# Reading an interface one swap at a time: a nanobody against a DUF192 domain

The target is a DUF192 domain-containing protein from a Microthrixaceae bacterium, and the sequence used here may be one domain of a longer protein.

Target sequence: MAWLTRGGEVLASAEVALSRSERRKGLIGRTSLDGVFILEAKSVHTFGVRFPIDVAFCDSTGVVVRIVSMPRNRVCLPVWSAKTAIEAPQGAFHEWSLSEGDQLEIR

The starting binder is a nanobody, a single antibody domain of 117 residues. It meets its target mainly through three loops, CDR1, CDR2 and CDR3. Numbering simply runs along each chain as shown.

Starting binder: QVQLAESGGGLVQPGGSLRLSCSASGGTDSIDAMGWYRQAPGKQRELVASIIMDRSGKTNYADSVKGRFTISRDNVEKRVYLEMNNLKPEDTAVYYCNARVLLRSYWGQGTQVTVSS

This is the structural model for those sequences.
């Protein structure tokens, strides 16, 4: 079990997609998500995802460089500076006051 | 699991130089960035220098060390180095190697650098 943190403060539990099949499947088929889902990506899509999500993109140092709201059945424009995408249920990032420039870490 | 081992710390006079080395093992192909942090007694751990492990090799430095310290890497040997020149007493700290795999950080045990007359 992994935990998403900001400055040592735990924000959520985290699932990390480690394999190619986990990255491809993503959140497809799920009706909800507890915590966040994390994958190596510069873009995400919501085809087959049954609820809206918000996505935070981080660069190689863990800094948030873009946050997007994703309705179902969409693909976002690639974020070329990103290394990691963090997917969360819609509204979670607002609840945590997450913004561009925040430094994130998994522990 | 990425494991990091630092070396190269020691005692040096003001104006002197040291070279820190950090070797990484265990899953090193996935490392996105490496760097050096330091922690002086009574202070928070702070970034000293970082280097992105992609083709760009982009570096970043704390203002307090710009022009004096240089970070570099050896992708074949999976090592990162910190060349420290013109050392000052305020550089005295434990220096920690850091590696990032996606959002996960791995840390070495630290190496002491002491700058004193």
């Amino acid at each position: 079990m992994a935990w998403l943190t900001r400055g040592g403060e735990v924000l959520a539990s985290a699932e990390v997609a480690l394999s190619r099949s986990e990255r491809r499947k993503g959140l497809i088929g799920r009706t909800s998500l507890d915590g966040v889902f994390i994958l190596e990506a510069k873009s995400v899509h919501t085809f087959g995802v049954r609820f809206p999500i918000d996505v935070a993109f981080c660069d190689s140092t863990g800094v948030v460089v873009r946050i997007v709201s994703m309705p179902r059945n969409r693909v976002c424009l690639p974020v070329w500076s990103a290394k990691t995408a963090i997917e969360a249920p819609q509204g979670a990032f607002h609840e945590w006051s997450l913004s561009e420039g925040d430094q994130l870490e998994i522990r | 699991q990425v494991q990091l081992a630092e070396s190269g710390g020691g005692l040096v006079q003001p104006g002197g130089s040291l070279r820190l080395s950090c070797s990484a093992s265990g899953g090193t192909d996935s490392i996105d960035a490496m760097g050096w942090y330091r922690q002086a007694p009574g202070k928070q751990r702070e970034l000293v220098a970082s280097i992105i492990m992609d083709r760009s090799g982009k570096t970043n430095y704390a203002d307090s060390v710009k022009g004096r310290f240089t970070i570099s890497r050896d992708n074949v040997e999976k090592r990162v180095y910190l060349e420290m020149n013109n050392l000052k007493p305020e550089d005295t700290a434990v220096y920690y190697c850091n590696a990032r795999v996606l959002l996960r950080s791995y840390w070495g045990q630290g190496t002491q650098v002491t700058v004193s007359s």

Nothing here was measured in a laboratory: the structures are computed, and each effect is called from how a prediction model rates the interface. How the starting design sits is an open question, because the model does not place it on the target with any confidence. Its contacts therefore cannot be read yet. Each round makes one or two swaps in the template, meaning the best design so far, and a variant becomes the new template only if it is predicted to do better.

## First probes in CDR3 and CDR1

The first round takes leucine 102 to phenylalanine, in CDR3. The resulting binder is predicted to grip the target about as firmly as the template, so the template stays. The leucine has no reliable placement to compare. The phenylalanine is modelled against the target's Val16, Ile38, Leu39, Glu40 and Thr84, a largely greasy patch where an aromatic ring is plausibly at home.

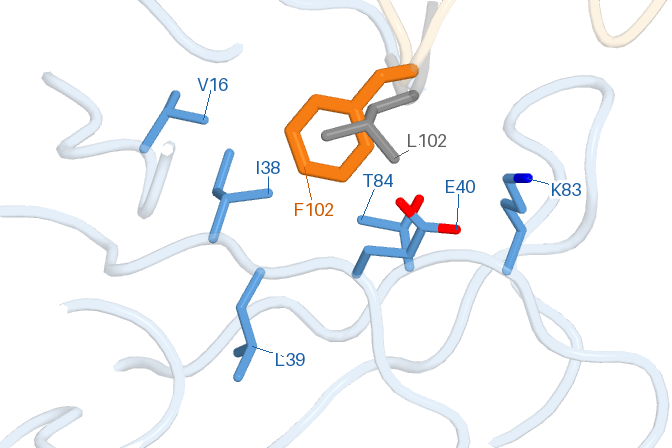
Leucine 102 to phenylalanine, with the old side chain in gray, the new one in orange and target residues including Val16, Ile38, Leu39 and Glu40 in blue. Only one of the repeated predictions is pictured each time, with dashes for its possible hydrogen bonds; a bond that most other predictions lack is treated as absent in the text.

Next, aspartate 32 to valine is examined, in CDR1. Binding is predicted to be diminished by it, and the template is kept. The swap trades a negative charge for a small greasy side chain. Neither version is placed confidently, so the contacts cannot say why this costs anything.

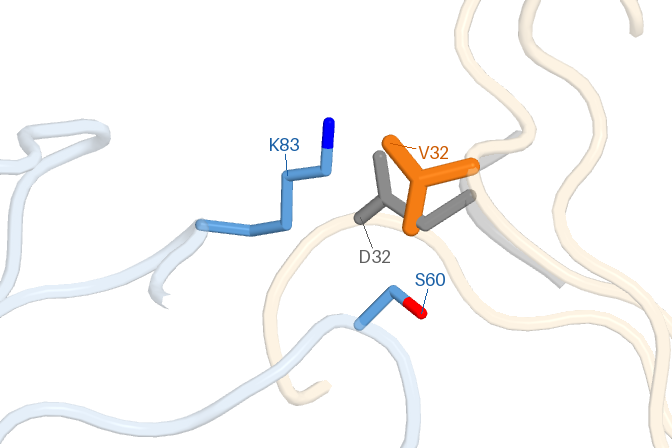
Aspartate 32 to valine, drawn with the target's Ser60 and Lys83.

## Along the CDR3 loop

The binder bearing leucine 103 to glycine and serine 105 to asparagine is predicted to stick to the target worse than the template, which carries on unchanged. No pose is reliable on either side of the comparison. Glycine removes a whole greasy side chain, which may be part of the loss, but the two swaps came together and cannot be told apart.

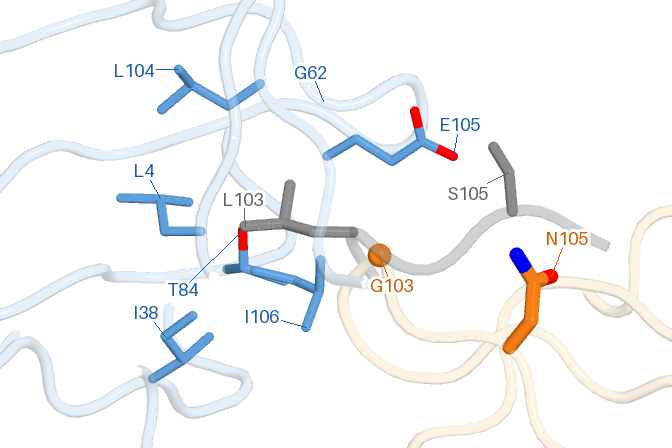
Leucine 103 to glycine and serine 105 to asparagine, drawn with target residues including Ile38, Gly62, Thr84 and Ile106.

Another CDR3 pair follows: leucine 102 to isoleucine and arginine 104 to isoleucine. Together they are predicted to weaken binding, and the template remains. The first swap only reshapes a greasy side chain, while the second also deletes a positive charge. That charge may matter, but without a dependable pose or a separate test this is only a guess.

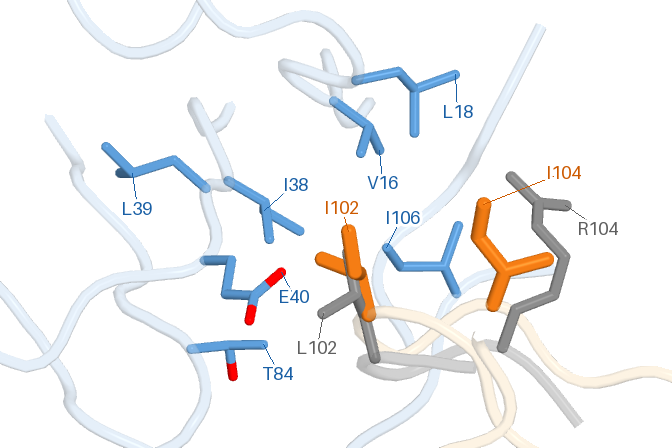
Leucine 102 to isoleucine and arginine 104 to isoleucine, drawn with target residues including Val16, Ile38, Glu40 and Ile106.

Arginine 100 to methionine, at the start of the same stretch, yields a binder predicted to grip the target far more firmly than the running best. It becomes the new template. The arginine had no trustworthy position; the methionine is now seen making light contact with the target's Ser60, Thr61, Gln103 and Glu105. An uncharged, flexible side chain may settle more easily on this mostly uncharged patch, though such slight contacts do not account for so large a gain.

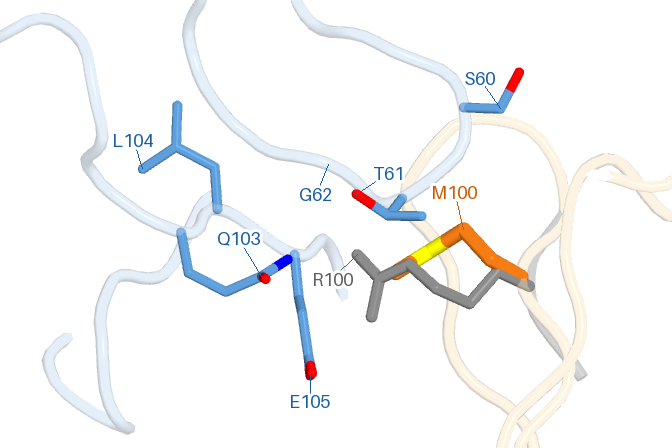
Arginine 100 to methionine, drawn with target residues including Ser60, Thr61, Gln103 and Glu105.

## CDR2 and the far end of CDR3

Here serine 50 to asparagine, in CDR2, is examined with valine 101 to isoleucine, in CDR3. Binding is predicted to be enhanced by the pair, and both swaps are carried forward. Residue 50 grazes the target's Thr61 before and after, and residue 101 has no lasting contact in either version. The contacts therefore do not explain the gain, nor which swap earns it.

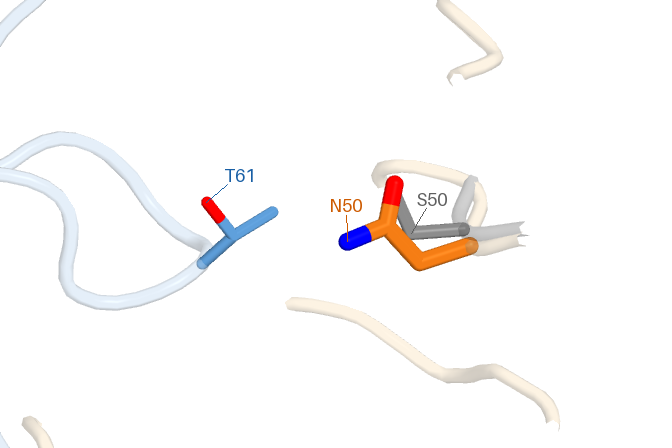
Serine 50 to asparagine, drawn with the target's Thr61.

The binder bearing arginine 104 to tyrosine is predicted to stick to the target worse than the template, which is retained. In the template, Arg104 lies against the target's Ile106. The tyrosine keeps that contact and adds Val16, so counting neighbors would suggest the opposite result. Losing arginine's positive charge is one possible cost.

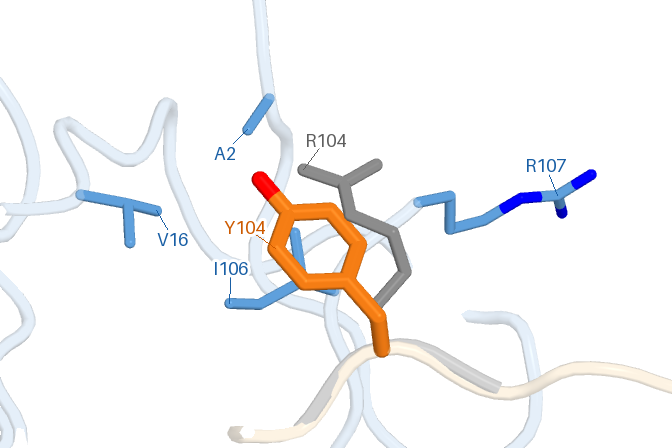
Arginine 104 to tyrosine, drawn with the target's Ala2, Val16, Ile106 and Arg107.

On either side of that arginine, leucine 103 to methionine and serine 105 to arginine are swapped together. The pair is predicted to weaken binding severely, and the template stands. Leu103 nestles among the target's Ile38, Cys58, Gly62, Thr84, Ile86, Glu105 and Ile106, while its backbone hydrogen-bonds to the backbone of Ile106. Methionine keeps the backbone bond but loses Ile38, Ile86 and Glu105, gaining only Leu104. At 105, serine's hydrogen bond to the target's Glu105 becomes a salt bridge, and the neighboring Leu102 loses Thr84. The new charge pairing evidently does not make up for the rest, perhaps because the greasy contacts at 103 have thinned.

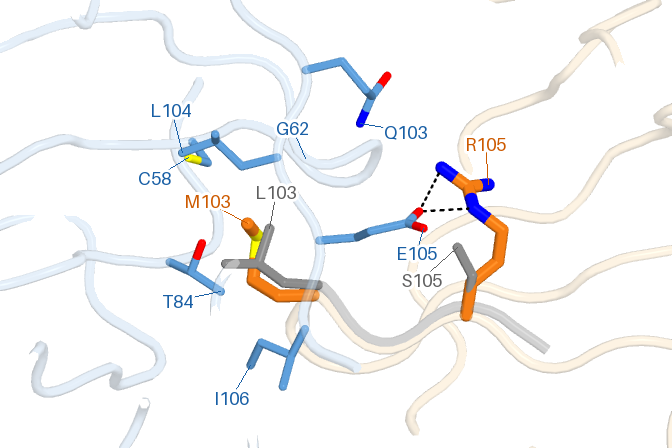
Leucine 103 to methionine and serine 105 to arginine, drawn with target residues including Cys58, Gly62, Thr84, Glu105 and Ile106.

Leucine 102 to tyrosine yields a binder predicted to grip the target about as firmly as the running best, so the template is unchanged. Leu102 sits against the target's Glu40, Lys83 and Thr84. The tyrosine gives up Lys83, reaches Val16, Leu18 and Leu39, and hydrogen-bonds to the backbone of Ala17 and Glu40. Meanwhile Leu103 next door loses its contacts with Cys58, Gly62 and Glu105. Gains at one position and losses at the other may roughly cancel.

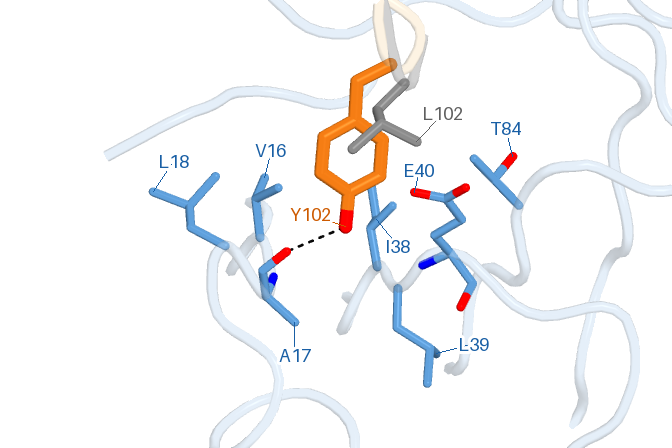
Leucine 102 to tyrosine, drawn with target residues including Val16, Ala17, Leu39, Glu40 and Thr84.

Here arginine 104 to histidine is examined. Binding is predicted to be diminished by it, and the template is kept. The histidine hydrogen-bonds to the backbone of the target's Ile106 and rests on Arg107, but no longer packs against the Ile106 side chain. Like tyrosine, it gives up arginine's long chain and full positive charge, which may be what this position misses.

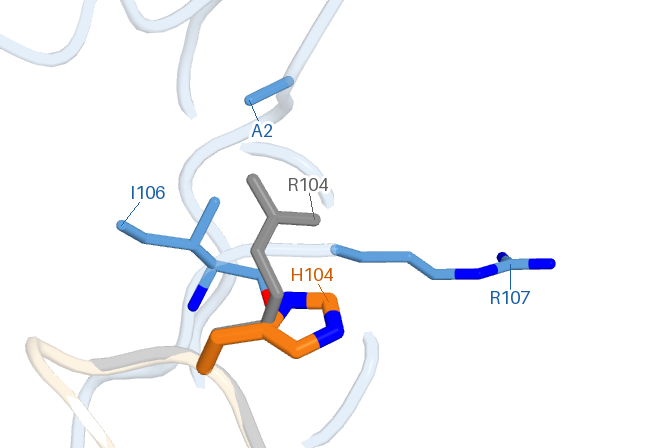
Arginine 104 to histidine, drawn with the target's Ala2, Ile106 and Arg107.

## CDR1 over serine 60 and lysine 83

The binder bearing aspartate 32 to threonine is predicted to stick to the target far worse than the template, which stays in place. Asp32 touches the target's Ser60 and Lys83 and forms a salt bridge with the lysine. Threonine still touches Ser60, and hydrogen-bonds to its backbone, but has no charge to offer Lys83. Loss of that charge pairing is the likeliest reason.

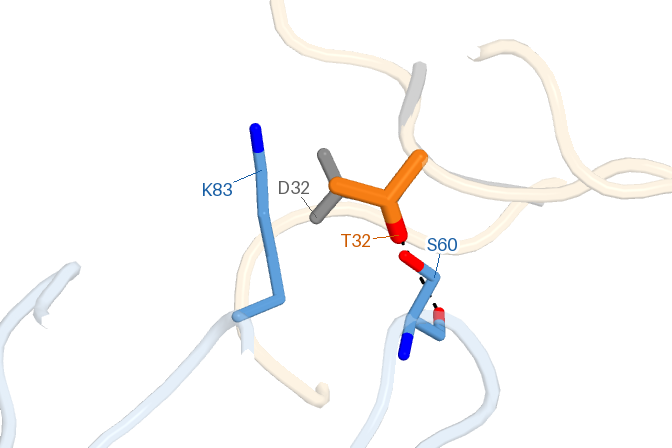
Aspartate 32 to threonine, drawn with the target's Ser60 and Lys83.

A round spanning CDR2 and CDR3 combines isoleucine 52 to glutamine with leucine 103 to glycine. The pair is predicted to weaken binding, so the template holds. Glutamine keeps isoleucine's contact with the target's Ser60 and adds a hydrogen bond to Asp59. Glycine keeps the backbone bond to Ile106 but loses every side-chain contact Leu103 had. That emptied greasy site may outweigh the new hydrogen bond, though the swaps are not separated.

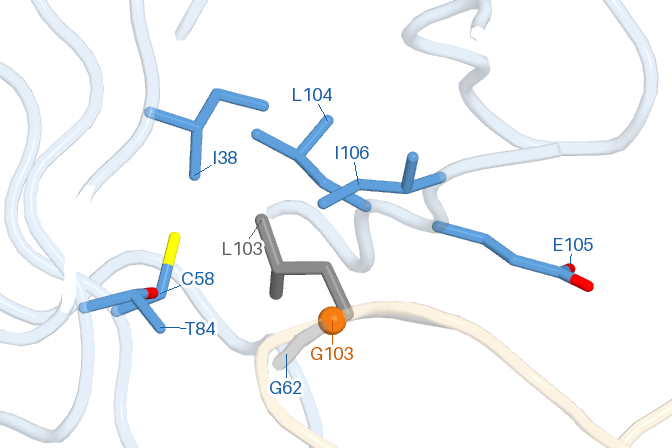
Leucine 103 to glycine, drawn with target residues including Ile38, Cys58, Gly62, Thr84 and Ile106.

Aspartate 32 to asparagine with alanine 33 to lysine, both in CDR1, yields a binder predicted to grip the target far less firmly. The template is not replaced. Asp32 brings its salt bridge to Lys83, and Ala33 lies on the target's Ser60 and Thr61. With both swaps the model no longer offers a reliable placement. Asparagine has aspartate's size without its charge, while lysine puts a long positive chain where a small one sat; either could hurt.

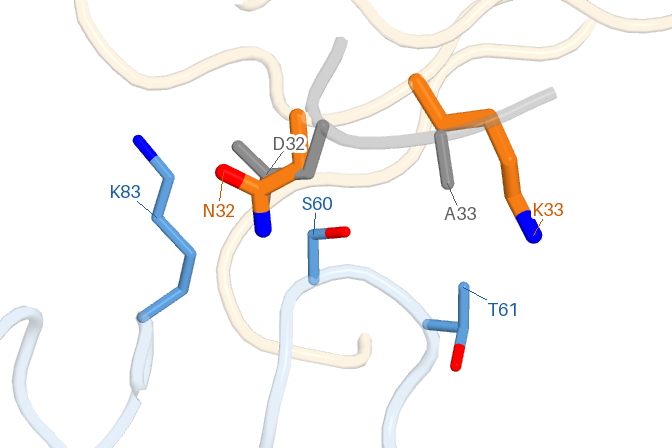
Aspartate 32 to asparagine and alanine 33 to lysine, drawn with the target's Ser60, Thr61 and Lys83.

## The leucine pair and its neighbors

Here leucine 102 to arginine and leucine 103 to serine are examined together. Binding is predicted to be greatly diminished, and the template is kept. Leu102's contacts with Glu40, Lys83 and Thr84, and Leu103's broad greasy contacts, give way to a pose the model does not trust. Two greasy side chains become one charged and one small and polar, a poor match for the greasy part of this surface, though the blame cannot be divided.

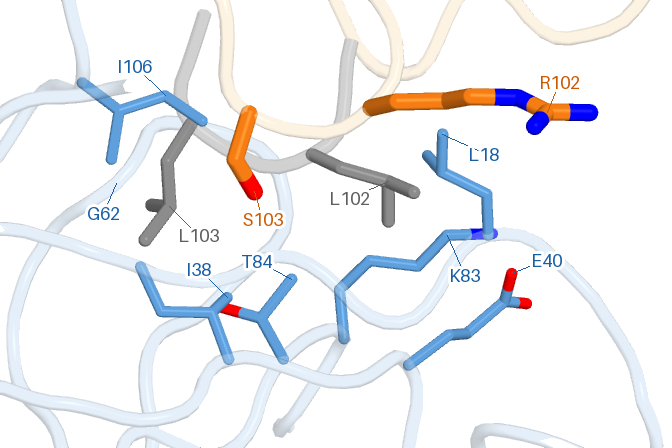
Leucine 103 to serine and leucine 102 to arginine, with the variant laid onto the earlier design's pose, drawn with target residues including Ile38, Glu40, Lys83 and Thr84.

The binder bearing alanine 33 to tryptophan and isoleucine 52 to valine is predicted to stick to the target far worse than the template, which is retained. Ala33 sits on the target's Ser60 and Thr61, and Ile52 on Ser60; after the swaps neither position is confidently placed. Tryptophan is far bulkier than alanine and may crowd this spot, while isoleucine to valine is a mild trim. The pairing leaves that unproven.

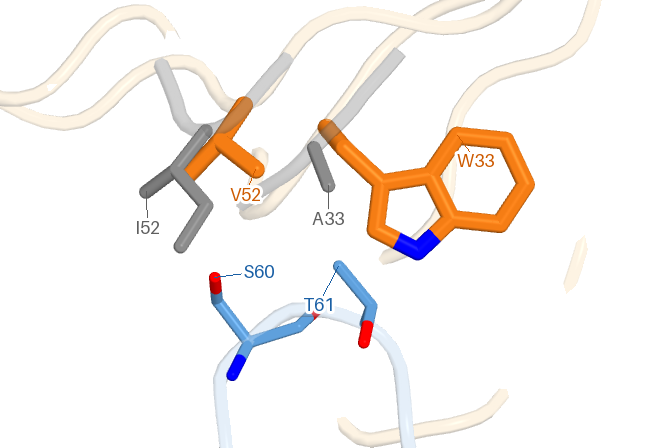
Alanine 33 to tryptophan and isoleucine 52 to valine, drawn with the target's Ser60 and Thr61.

At the center of CDR3, leucine 103 to valine is made alone. It is predicted to weaken binding severely, and the template remains. Valine is still greasy but one carbon shorter, and the confident placement among Ile38, Cys58, Gly62, Thr84, Ile86, Glu105 and Ile106 is gone. The site seems to need leucine's reach as well as its greasiness.

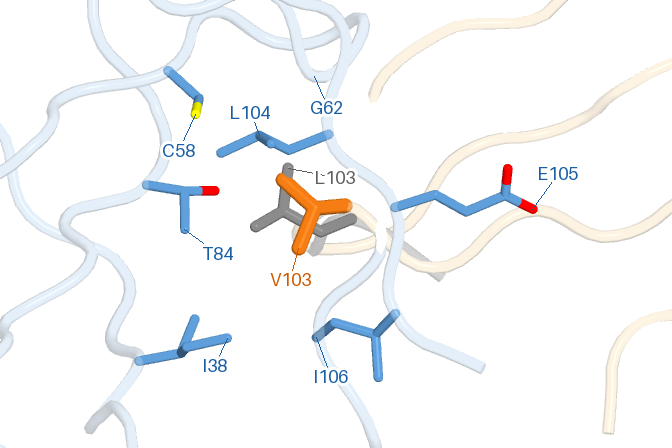
Leucine 103 to valine, drawn with target residues including Ile38, Cys58, Gly62, Thr84 and Ile106.

Leucine 102 to asparagine yields a binder predicted to grip the target far less firmly than the running best, and the template carries on. Asparagine makes a hydrogen bond to the target's Thr84 but drops the packing on Glu40, Lys83 and Thr84, and neighboring Leu103 loses Ile38. One polar contact probably does not repay the lost greasy surface.

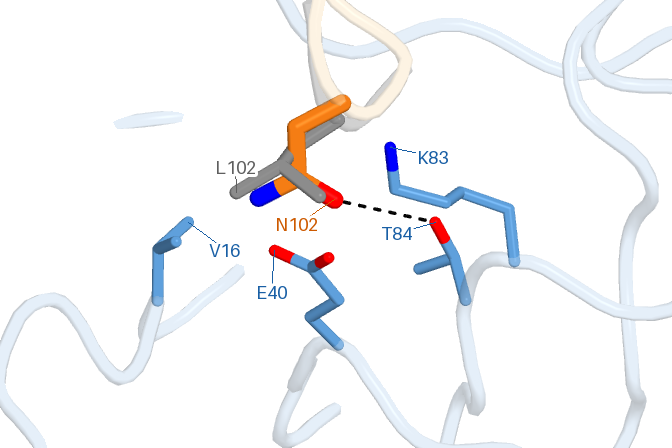
Leucine 102 to asparagine, drawn with the target's Val16, Glu40, Lys83 and Thr84.

## The middle of CDR2

Here isoleucine 52 to serine is examined. Binding is predicted to be greatly enhanced by it, and the variant becomes the template. Isoleucine rests on the target's Ser60; serine only brushes Ser60 and Thr61. The gains appear around it: Leu47 now packs on Gln103, Asn50 hydrogen-bonds to Gln103, and Asp54 hydrogen-bonds to Ser60, while Met100 loses Thr61. A smaller, polar side chain may let CDR2 settle closer to this polar loop.

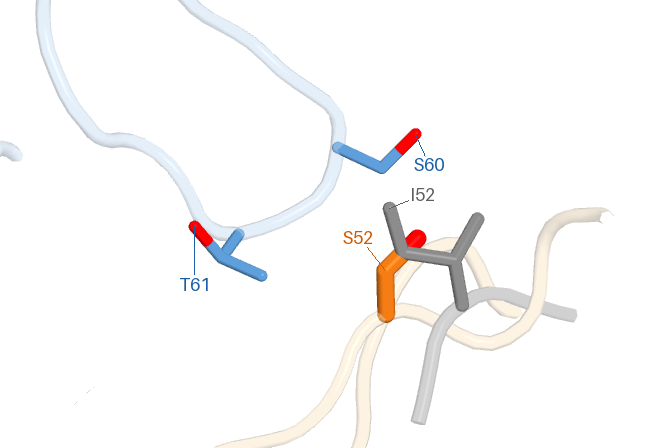
Isoleucine 52 to serine, drawn with the target's Ser60 and Thr61.

This last variant is the best of the series, predicted to bind far better than the starting design and now placed with confidence. It carries arginine 100 to methionine, serine 50 to asparagine, valine 101 to isoleucine and isoleucine 52 to serine.

Final binder: QVQLAESGGGLVQPGGSLRLSCSASGGTDSIDAMGWYRQAPGKQRELVANISMDRSGKTNYADSVKGRFTISRDNVEKRVYLEMNNLKPEDTAVYYCNAMILLRSYWGQGTQVTVSS

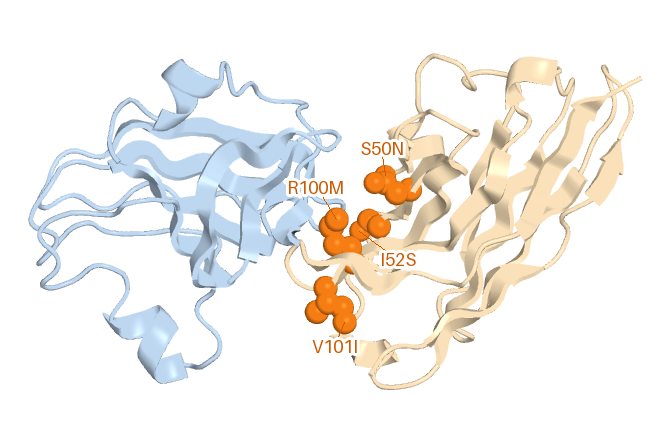
The whole final complex, with the target in pale blue, the binder in pale orange and the side chains that differ from the start as orange spheres.

## What this target wants from a binder

The predictions favor a greasy anchor in CDR3, flanked by polar and charged contacts. Position 103 wants leucine: even valine alone is predicted to be costly, and methionine, glycine and serine all appear in losing pairs. Position 102 accepts leucine, phenylalanine or tyrosine about equally, but not asparagine; isoleucine and arginine were tried only alongside other swaps.

Position 32 wants aspartate, whose negative charge meets the target's Lys83. Valine and threonine both fall short, and asparagine fails in company. Position 104 favors arginine over tyrosine or histidine, even where the replacements make contacts of their own. At position 100, methionine is strongly preferred to arginine.

Around the target's Ser60, Thr61 and Gln103, small or polar side chains look best. Serine at 52 is strongly favored over isoleucine, and asparagine at 50 hydrogen-bonds to Gln103 in the final model, though it arrived together with isoleucine 101. Alanine 33 is best left small, a cautious lesson since its larger replacements were never tested alone. Lysine 58, in a modelled salt bridge with the target's Asp59, and serine 105, hydrogen-bonded to Glu105, also look worth keeping, though 58 was never varied and 105 only in pairs.

What to avoid, then, is trimming leucine 103, removing the charge at 32, or trusting a new hydrogen bond or salt bridge to repay lost greasy packing.